Interviewer: The starting design is a 92-residue minibinder: GSPPNSPTAREYRAEFEYQRRLFKGLKEFAKQIRKDGSPDAIEFFKELNEYEKFLEAVKKAGKLSLRLLREIEDKIVDLFEMFYFVLDKMRQ

Its target is release factor glutamine methyltransferase from Chlamydiia: MHSIRELLQLSTDFLKKKEITAPKLCAEELLAFVLNKKRLDLFLDYDAPVEEREVGRYRSLIKRKSEGEPLGYLLETAEFLDCVLAVSPAVLVPRQETEILVSMALKEIPNKPKVLWDLCSGSGCMGIAAKKHRPLLNVTLADLSFEALECAKANAKQNEVDVTCVQGDLLAPFEGQKADFIFCNPPYVAEEDYPKLEKEVHFEPRQAHIAKERGLEFYLRLAAELPPFLASGAKIFLEIGHNQGTQVLEIFHQSHWKQKRCEKDWAGNDRFFFLEFSHELP

This is the structural model for those sequences.
């Protein structure tokens, strides 16, 4: 009764009316998913009929997408820097700006048996991508959420990288250890700002977004707690909120923080805060 | 960038060869509109020919990434849609 072409046209128009980002791509990815096909295969059989059971499944996914559910949750996957990651409602869906962070950081991270910690790792996207591109790194993924770490373990296996996963609050699982590199994409949304965010955000774990101290909690904790965990010359790569550059710079004010810089995403917003650690000498 | 002959490099090459096969299939489908002189058909064949050259350059370079494979997929989808748009108008 309905062809692939008809379903794609109707669904794209519907998602467009609902102001969903990339409505055509969403419609195509979801139909390919339902049909167990690659996206390009849809166009080889563009006028082929779709069975009513599959039409029903597809329309259910399109309805969920129209209500703001992330495409990654509907497909249960997301792409991140040469990695394909399983995702679930237990983790933040990896962001394109976070890919930019890791791409920039990799320019400063050689392929050597240095130690990297991915704090607040979620799906593991940053640490897993770093291990894939720098196989000699010793990478540990840390998250407070058990469910997020189970996702990260599965992702490491799927992407054929050997990483360690530890459960704990920020630096708690690392007592007595030192790192050469820190990745952290912490929660940074102020509680009063959370209700103002787009619908899509509210499908993700609230605790992946909200931080105390008007969004600055984790930067305050990192600035105070990191030094005993850092090898001399350690480099730290943080994601920050769009207007937090000045505040985070002020938080990292002590003289052992060197080479501090705030980098912008492709939209011109503050997004990345990079710095180095140097031991103070007497 | 994955090392040559790693498992990831093999997967990327397999995906690229699949995409090239689908592009070749589109070229075969395009014969149905070859004689159409409309501006839309002219634009389609211009883009098809340019993209064929691009795919040959990618094959010769031998460097593949997931981002590049996604971009190729998106372009081939666009080309299929341009083809079907011209075909539908020609048959009306």
């Amino acid at each position: 009764m309905h062809s692939i072409r008809e379903l794609l046209q109707l669904s794209t128009d519907f998602l467009k009316k609902k102001e969903i980002t990339a409505p055509k791509l969403c419609a195509e990815e979801l139909l390919a998913f339902v049909l167990n096909k690659k996206r390009l295969d849809l166009f080889l059989d563009y006028d082929a009929p779709v069975e009513e059971r599959e039409v029903g499944r597809y329309r259910s996914l399109i309805k969920r997408k129209s209500e703001g559910e992330p495409l990654g949750y509907l497909l249960e996957t997301a792409e991140f820097l040469d990695c394909v990651l399983a995702v679930s409602p237990a983790v933040l869906v990896p962001r394109q700006e976070t890919e930019i962070l890791v791409s920039m950081a990799l320019k400063e991270i050689p392929n050597k048996p240095k130690v990297l910690w991915d704090l607040c790792s979620g799906s593991g996207c940053m640490g897993i991508a770093a291990k894939k591109h720098r196989p000699l790194l010793n990478v540990t993924l840390a998250d407070l959420s058990f469910e997020a770490l189970e996702c990260a373990k599965a992702n490491a296996k799927q992407n054929e990288v050997d990483v360690t996963c530890v459960q704990g609050d920020l630096l708690a699982p690392f007592e007595g250890q030192k790192a050469d590199f820190i990745f952290c994409n912490p929660p940074y949304v102020a509680e009063e700002d959370y209700p103002k965010l787009e619908k899509e955000v509210h499908f993700e774990p609230r605790q992946a977004h909200i931080a105390k101290e008007r969004g600055l909690e984790f930067y305050l904790r990192l600035a105070a707690e990191l030094p005993p965990f850092l090898a001399s010359g350690a480099k730290i790569f943080l994601e920050i909120g769009h207007n937090q550059g000045t505040q985070v710079l002020e938080i990292f004010h002590q003289s052992h923080w060197k080479q501090k810089r705030c980098e912008k995403d492709w939209a011109g917003n503050d997004r990345f805060f990079f710095l180095e650690f140097s031991h103070e000498l007497p | 960038g994955s090392p040559p002959n790693s498992p990831t490099a093999r997967e990327y090459r397999a995906e690229f060869e699949y995409q090239r096969r689908l592009f070749k299939g589109l070229k075969e489908f395009a014969k149905q509109i070859r004689k159409d002189g409309s501006p839309d058909a002219i634009e389609f064949f211009k883009e098809l020919n340019e993209y064929e050259k691009f795919l040959e350059a990618v094959k010769k370079a031998g460097k593949l990434s997931l981002r590049l494979l996604r971009e190729i997929e998106d372009k081939i989808v666009d080309l299929f849609e341009m083809f079907y748009f011209v075909l539908d108008k020609m048959r009306q």

How does the binder sit?

Designer: Its first and third helices cover the target's Leu40, Phe43 and Leu44, with salt bridges around that hydrophobic patch. All structures and outcomes here are predictions, and real binding may differ.

Interviewer: What does the first replacement, S2I, do?

Designer: The calculation strongly favors it, making it the current lead. Ser2, in the binder's opening loop, has no lasting contact, whereas isoleucine rests against the target's Asp82, Lys132 and His133. Its branched hydrocarbon probably anchors the loop against their nonpolar portions.

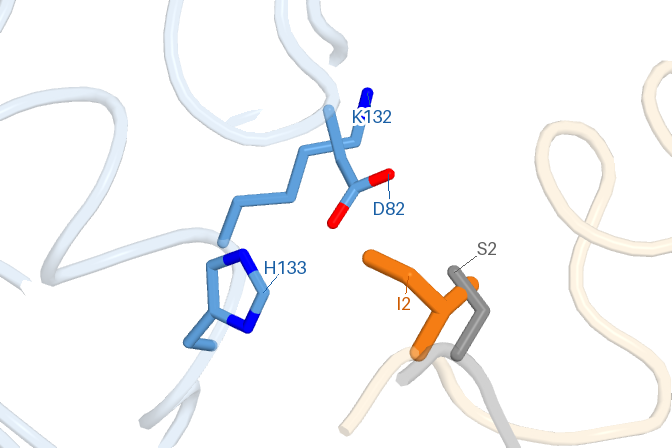
S2I, with the old side chain gray, the new one orange, and target Asp82, Lys132 and His133 blue. In every panel, a dashed line is a polar contact in that particular model; the discussion ignores those that don't recur across predictions.

Interviewer: And R70H+F80V, in the third helix?

Designer: That pair is strongly disfavored, and no reliable pose emerges. In the current lead, Arg70 forms salt bridges with target Glu29 and Glu79, while Phe80 covers target Phe43 and Leu44. Losing either the charge or the large ring could be responsible.

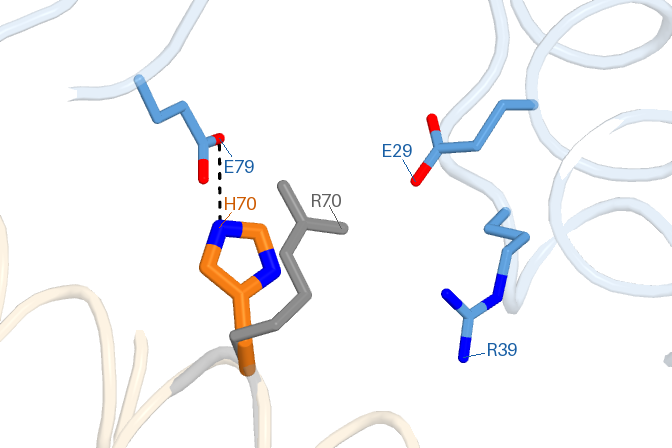
R70H beside target Glu29, Arg39 and Glu79.

Interviewer: How does F29Y+Y84K fare?

Designer: It is heavily disfavored, with the binder's placement uncertain. Before the change, first-helix Phe29 touches target Leu44, and third-helix Tyr84 meets target Tyr46 and hydrogen-bonds to the backbone of target Phe43. Both replacements add polarity at packing sites, but their effects cannot be separated.

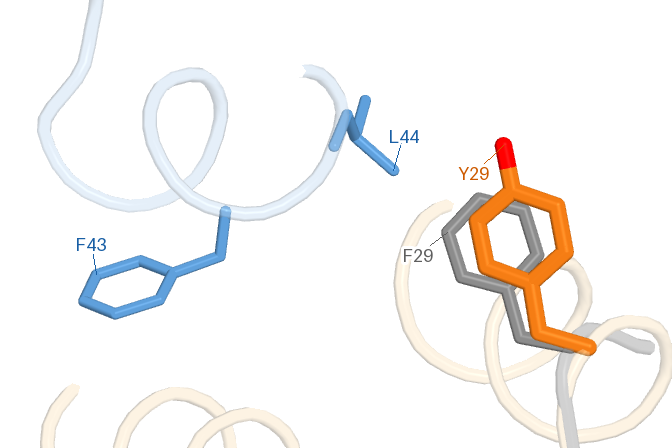
F29Y laid onto the earlier pose, near target Phe43 and Leu44.

Interviewer: What about R70F alone?

Designer: The calculation strongly disfavors it. Phenylalanine gives up both salt bridges and lies against target Gln96 and Trp266 in a shifted pose, while binder Ile2 loses its contacts. Arginine's charge seems to help position the binder.

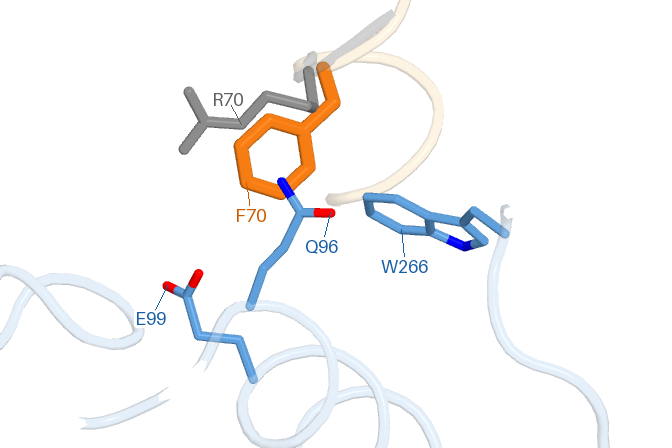
R70F with the old binder laid onto the new pose, near target Gln96, Glu99 and Trp266.

Interviewer: What happens with E73D+D88E?

Designer: This step is also strongly disfavored, leaving no dependable pose. In the current lead's third helix, Glu73 pairs with target Arg39 and touches target Leu40, while Asp88 pairs with target Arg5. Both charges survive, so side-chain length probably matters at one position or both.

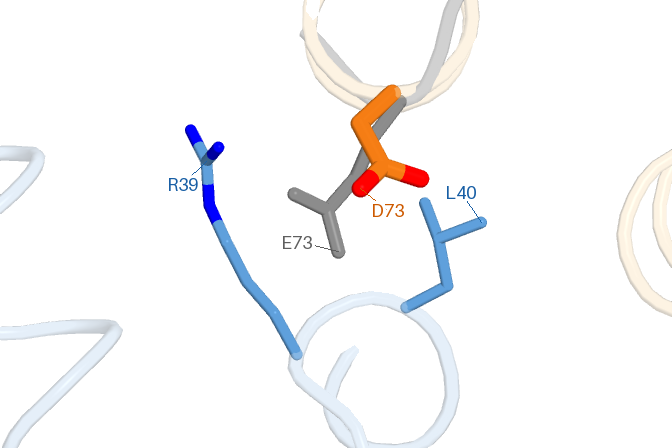
E73D laid onto the earlier pose, beside target Arg39 and Leu40.

Interviewer: And G25K+D74N?

Designer: The calculation favors the pair, and both join the current lead. First-helix Gly25 has no regular partner, but lysine reaches target Leu44, presumably with its hydrocarbon stem. In the third helix, Asn74 exchanges aspartate's salt bridge to target Arg39 for a hydrogen bond. Either change could supply the gain.

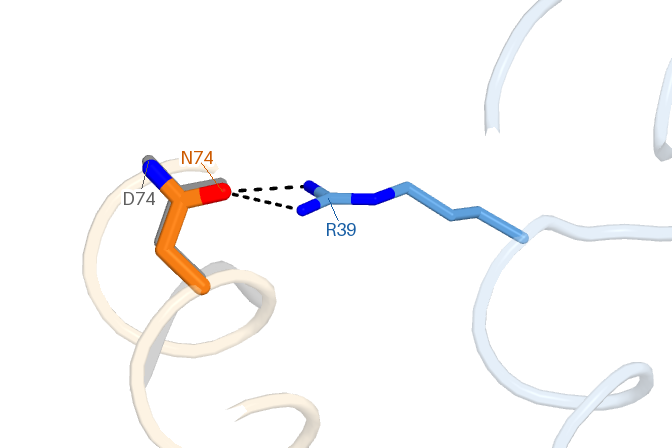
D74N beside target Arg39.

Interviewer: What does Y12F do in the first helix?

Designer: It is strongly favored and carried forward. Tyrosine both touches and hydrogen-bonds to target Asp82, whereas phenylalanine keeps only the packing. The contacts alone do not explain the gain, though the hydroxyl may cost more to remove from water than its bond repays.

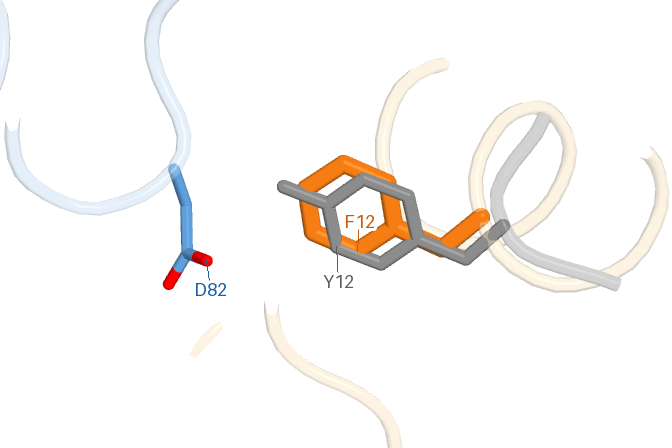
Y12F beside target Asp82.

Interviewer: How about L66D?

Designer: The calculation disfavors it by a wide margin. Leu66, in the third helix, nestles against target Glu79 and Asp82, with its backbone hydrogen-bonded to the latter. Aspartate loses these contacts and puts a negative charge near both acids, probably repelling them. Binder Ile2 and Pro7 also lose packing.

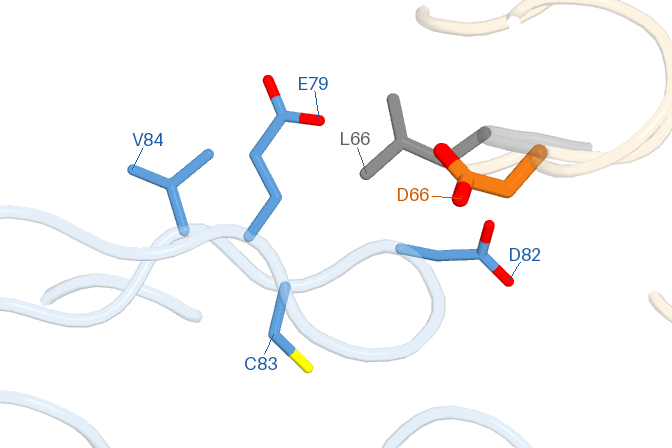
L66D near target Glu79, Asp82, Cys83 and Val84.

Interviewer: And F12L?

Designer: That replacement is disfavored, so Phe12 stays. Leucine only grazes target Asp82, despite new contacts elsewhere. Taken with the tyrosine result, this suggests that the site suits a broad aromatic ring without a hydroxyl.

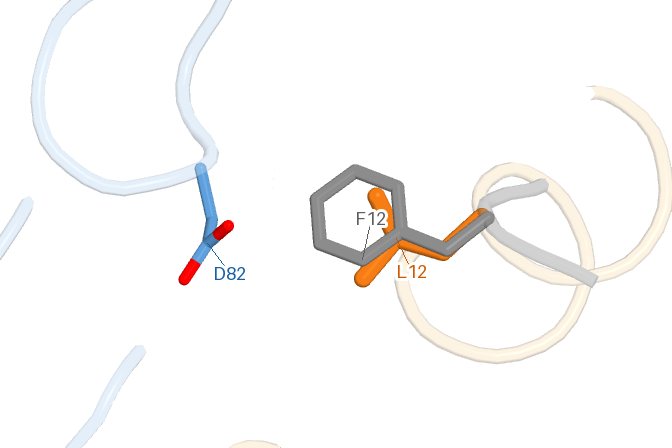
F12L beside target Asp82.

Interviewer: What comes of I2T+L22P?

Designer: The calculation disfavors it. The smaller Thr2 merely brushes target Asp82 and His133. First-helix Leu22 spans target Leu40 and Leu44, but proline retains only Leu40, which binder Tyr18 stops touching. Reduced packing at either position, or proline straining the helix, could account for this.

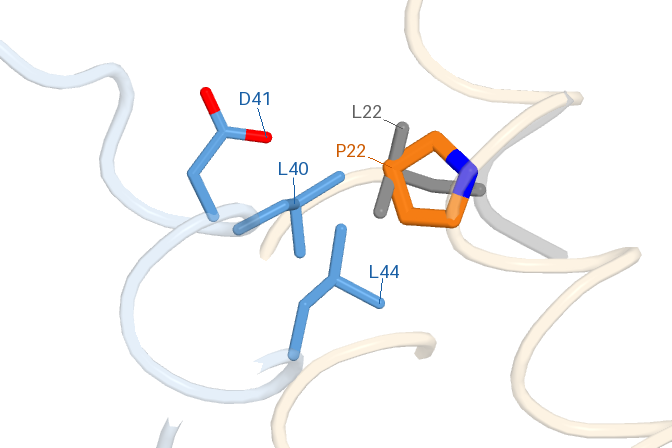
L22P near target Leu40, Asp41 and Leu44.

Interviewer: Where does F12Y+E73V land?

Designer: It is strongly disfavored. Tyr12 regains its hydrogen bond to target Asp82, while Val73 keeps contact with target Leu40 but loses the salt bridge to target Arg39. Binder Ile2 also comes away. Tyrosine already ranks well below phenylalanine here, so valine's share is unclear.

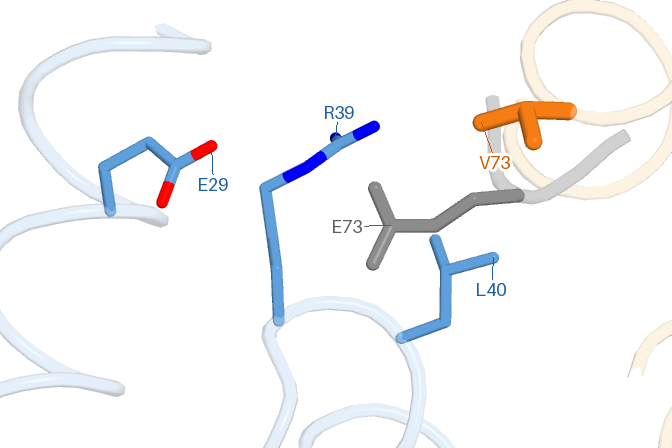
E73V near target Glu29, Arg39 and Leu40.

Interviewer: What about E15W, in the first helix?

Designer: The calculation heavily disfavors it. Glu15 forms a salt bridge with target Lys38, whereas tryptophan finds no consistent partner. The binder shifts and its Ile2 loses contact, suggesting that the charge pair helps align this end.

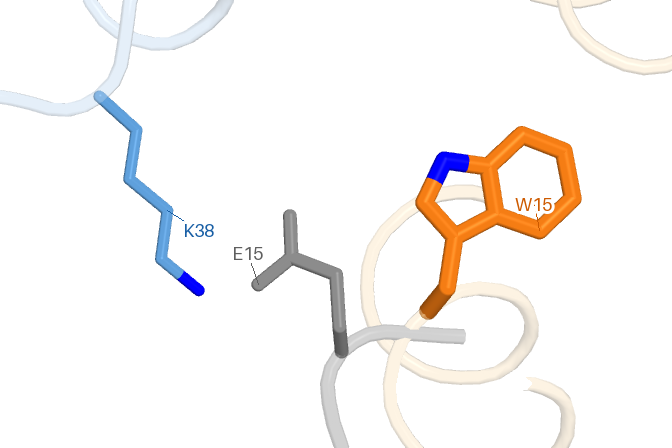
E15W beside target Lys38.

Interviewer: And F29M+L66R?

Designer: This step is disfavored. Met29 only skims target Phe43 and Leu44, in place of the ring's packing against Leu44. Arg66 keeps leucine's contacts, adding target Leu81 and a hydrogen bond to the backbone of target Asp82, but binder Arg70 stops packing against target Glu79. Neither replacement can be blamed individually.

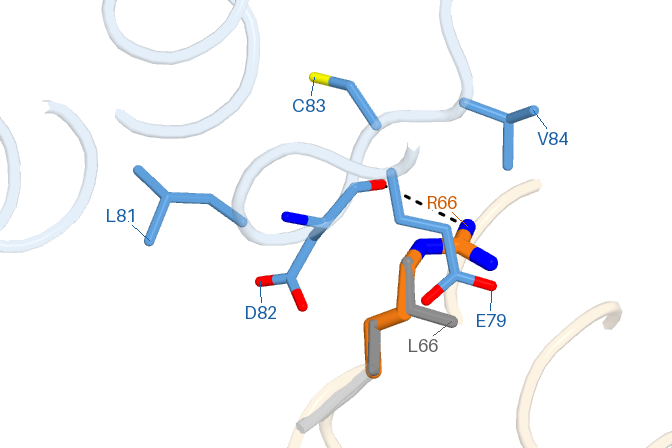
L66R near target Glu79, Leu81, Asp82, Cys83 and Val84.

Interviewer: How does I2S+F29K compare?

Designer: It is disfavored by the calculation. Ser2 gives up the loop's contacts, while Lys29 still touches target Leu44, as phenylalanine does. The first step makes losing isoleucine a plausible cause, leaving lysine's effect unresolved.

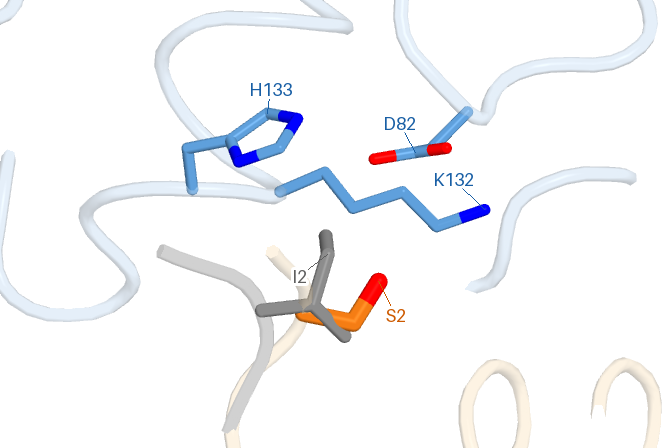
I2S near target Asp82, Lys132 and His133.

Interviewer: What does T8H do?

Designer: The calculation disfavors it. Early in the first helix, histidine preserves threonine's packing and hydrogen bond with target Lys132, and adds both with target Asn159. However, binder Ile2, Pro7 and Leu66 lose target His133, Glu160 and Glu79, respectively. The larger ring may displace more useful packing than it adds.

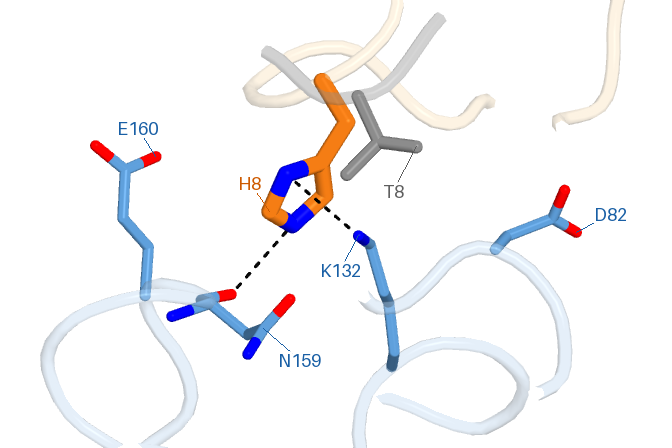
T8H near target Asp82, Lys132, Asn159 and Glu160.

Interviewer: Which design ranks highest overall?

Designer: The one carrying S2I+Y12F+G25K+D74N, which is strongly favored over the start and has a confidently predicted interface: GIPPNSPTAREFRAEFEYQRRLFKKLKEFAKQIRKDGSPDAIEFFKELNEYEKFLEAVKKAGKLSLRLLREIENKIVDLFEMFYFVLDKMRQ

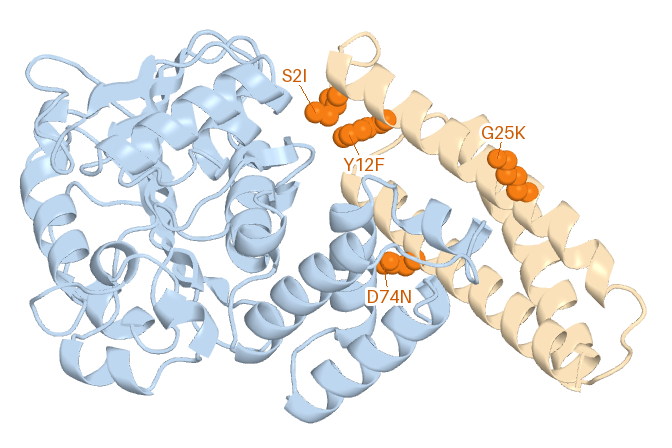
The final complex, with the target pale blue, the binder pale orange and side chains differing from the start as orange spheres.

Interviewer: So what does this target want from a binder?

Designer: The predictions most clearly favor nonpolar packing around target Asp82, from binder Ile2, Phe12 and Leu66. They also favor an acid at binder position 15 for target Lys38, and arginine at 70 for target Glu79.

The best design covers target Leu40, Phe43 and Leu44 with the binder's aromatic and aliphatic Tyr18, Leu22, Phe29, Ile76, Val77, Phe80 and Tyr84, and pairs its Glu73 with target Arg39, although no step isolates these positions. Binder Lys25 and Asn74 are favored as a pair.

The predictions argue against giving the binder an acid at 66, tyrosine or leucine at 12, or aromatic rings in place of the charges at 15 and 70. Extra contacts can also be disfavored when they cost existing packing, as with histidine at 8.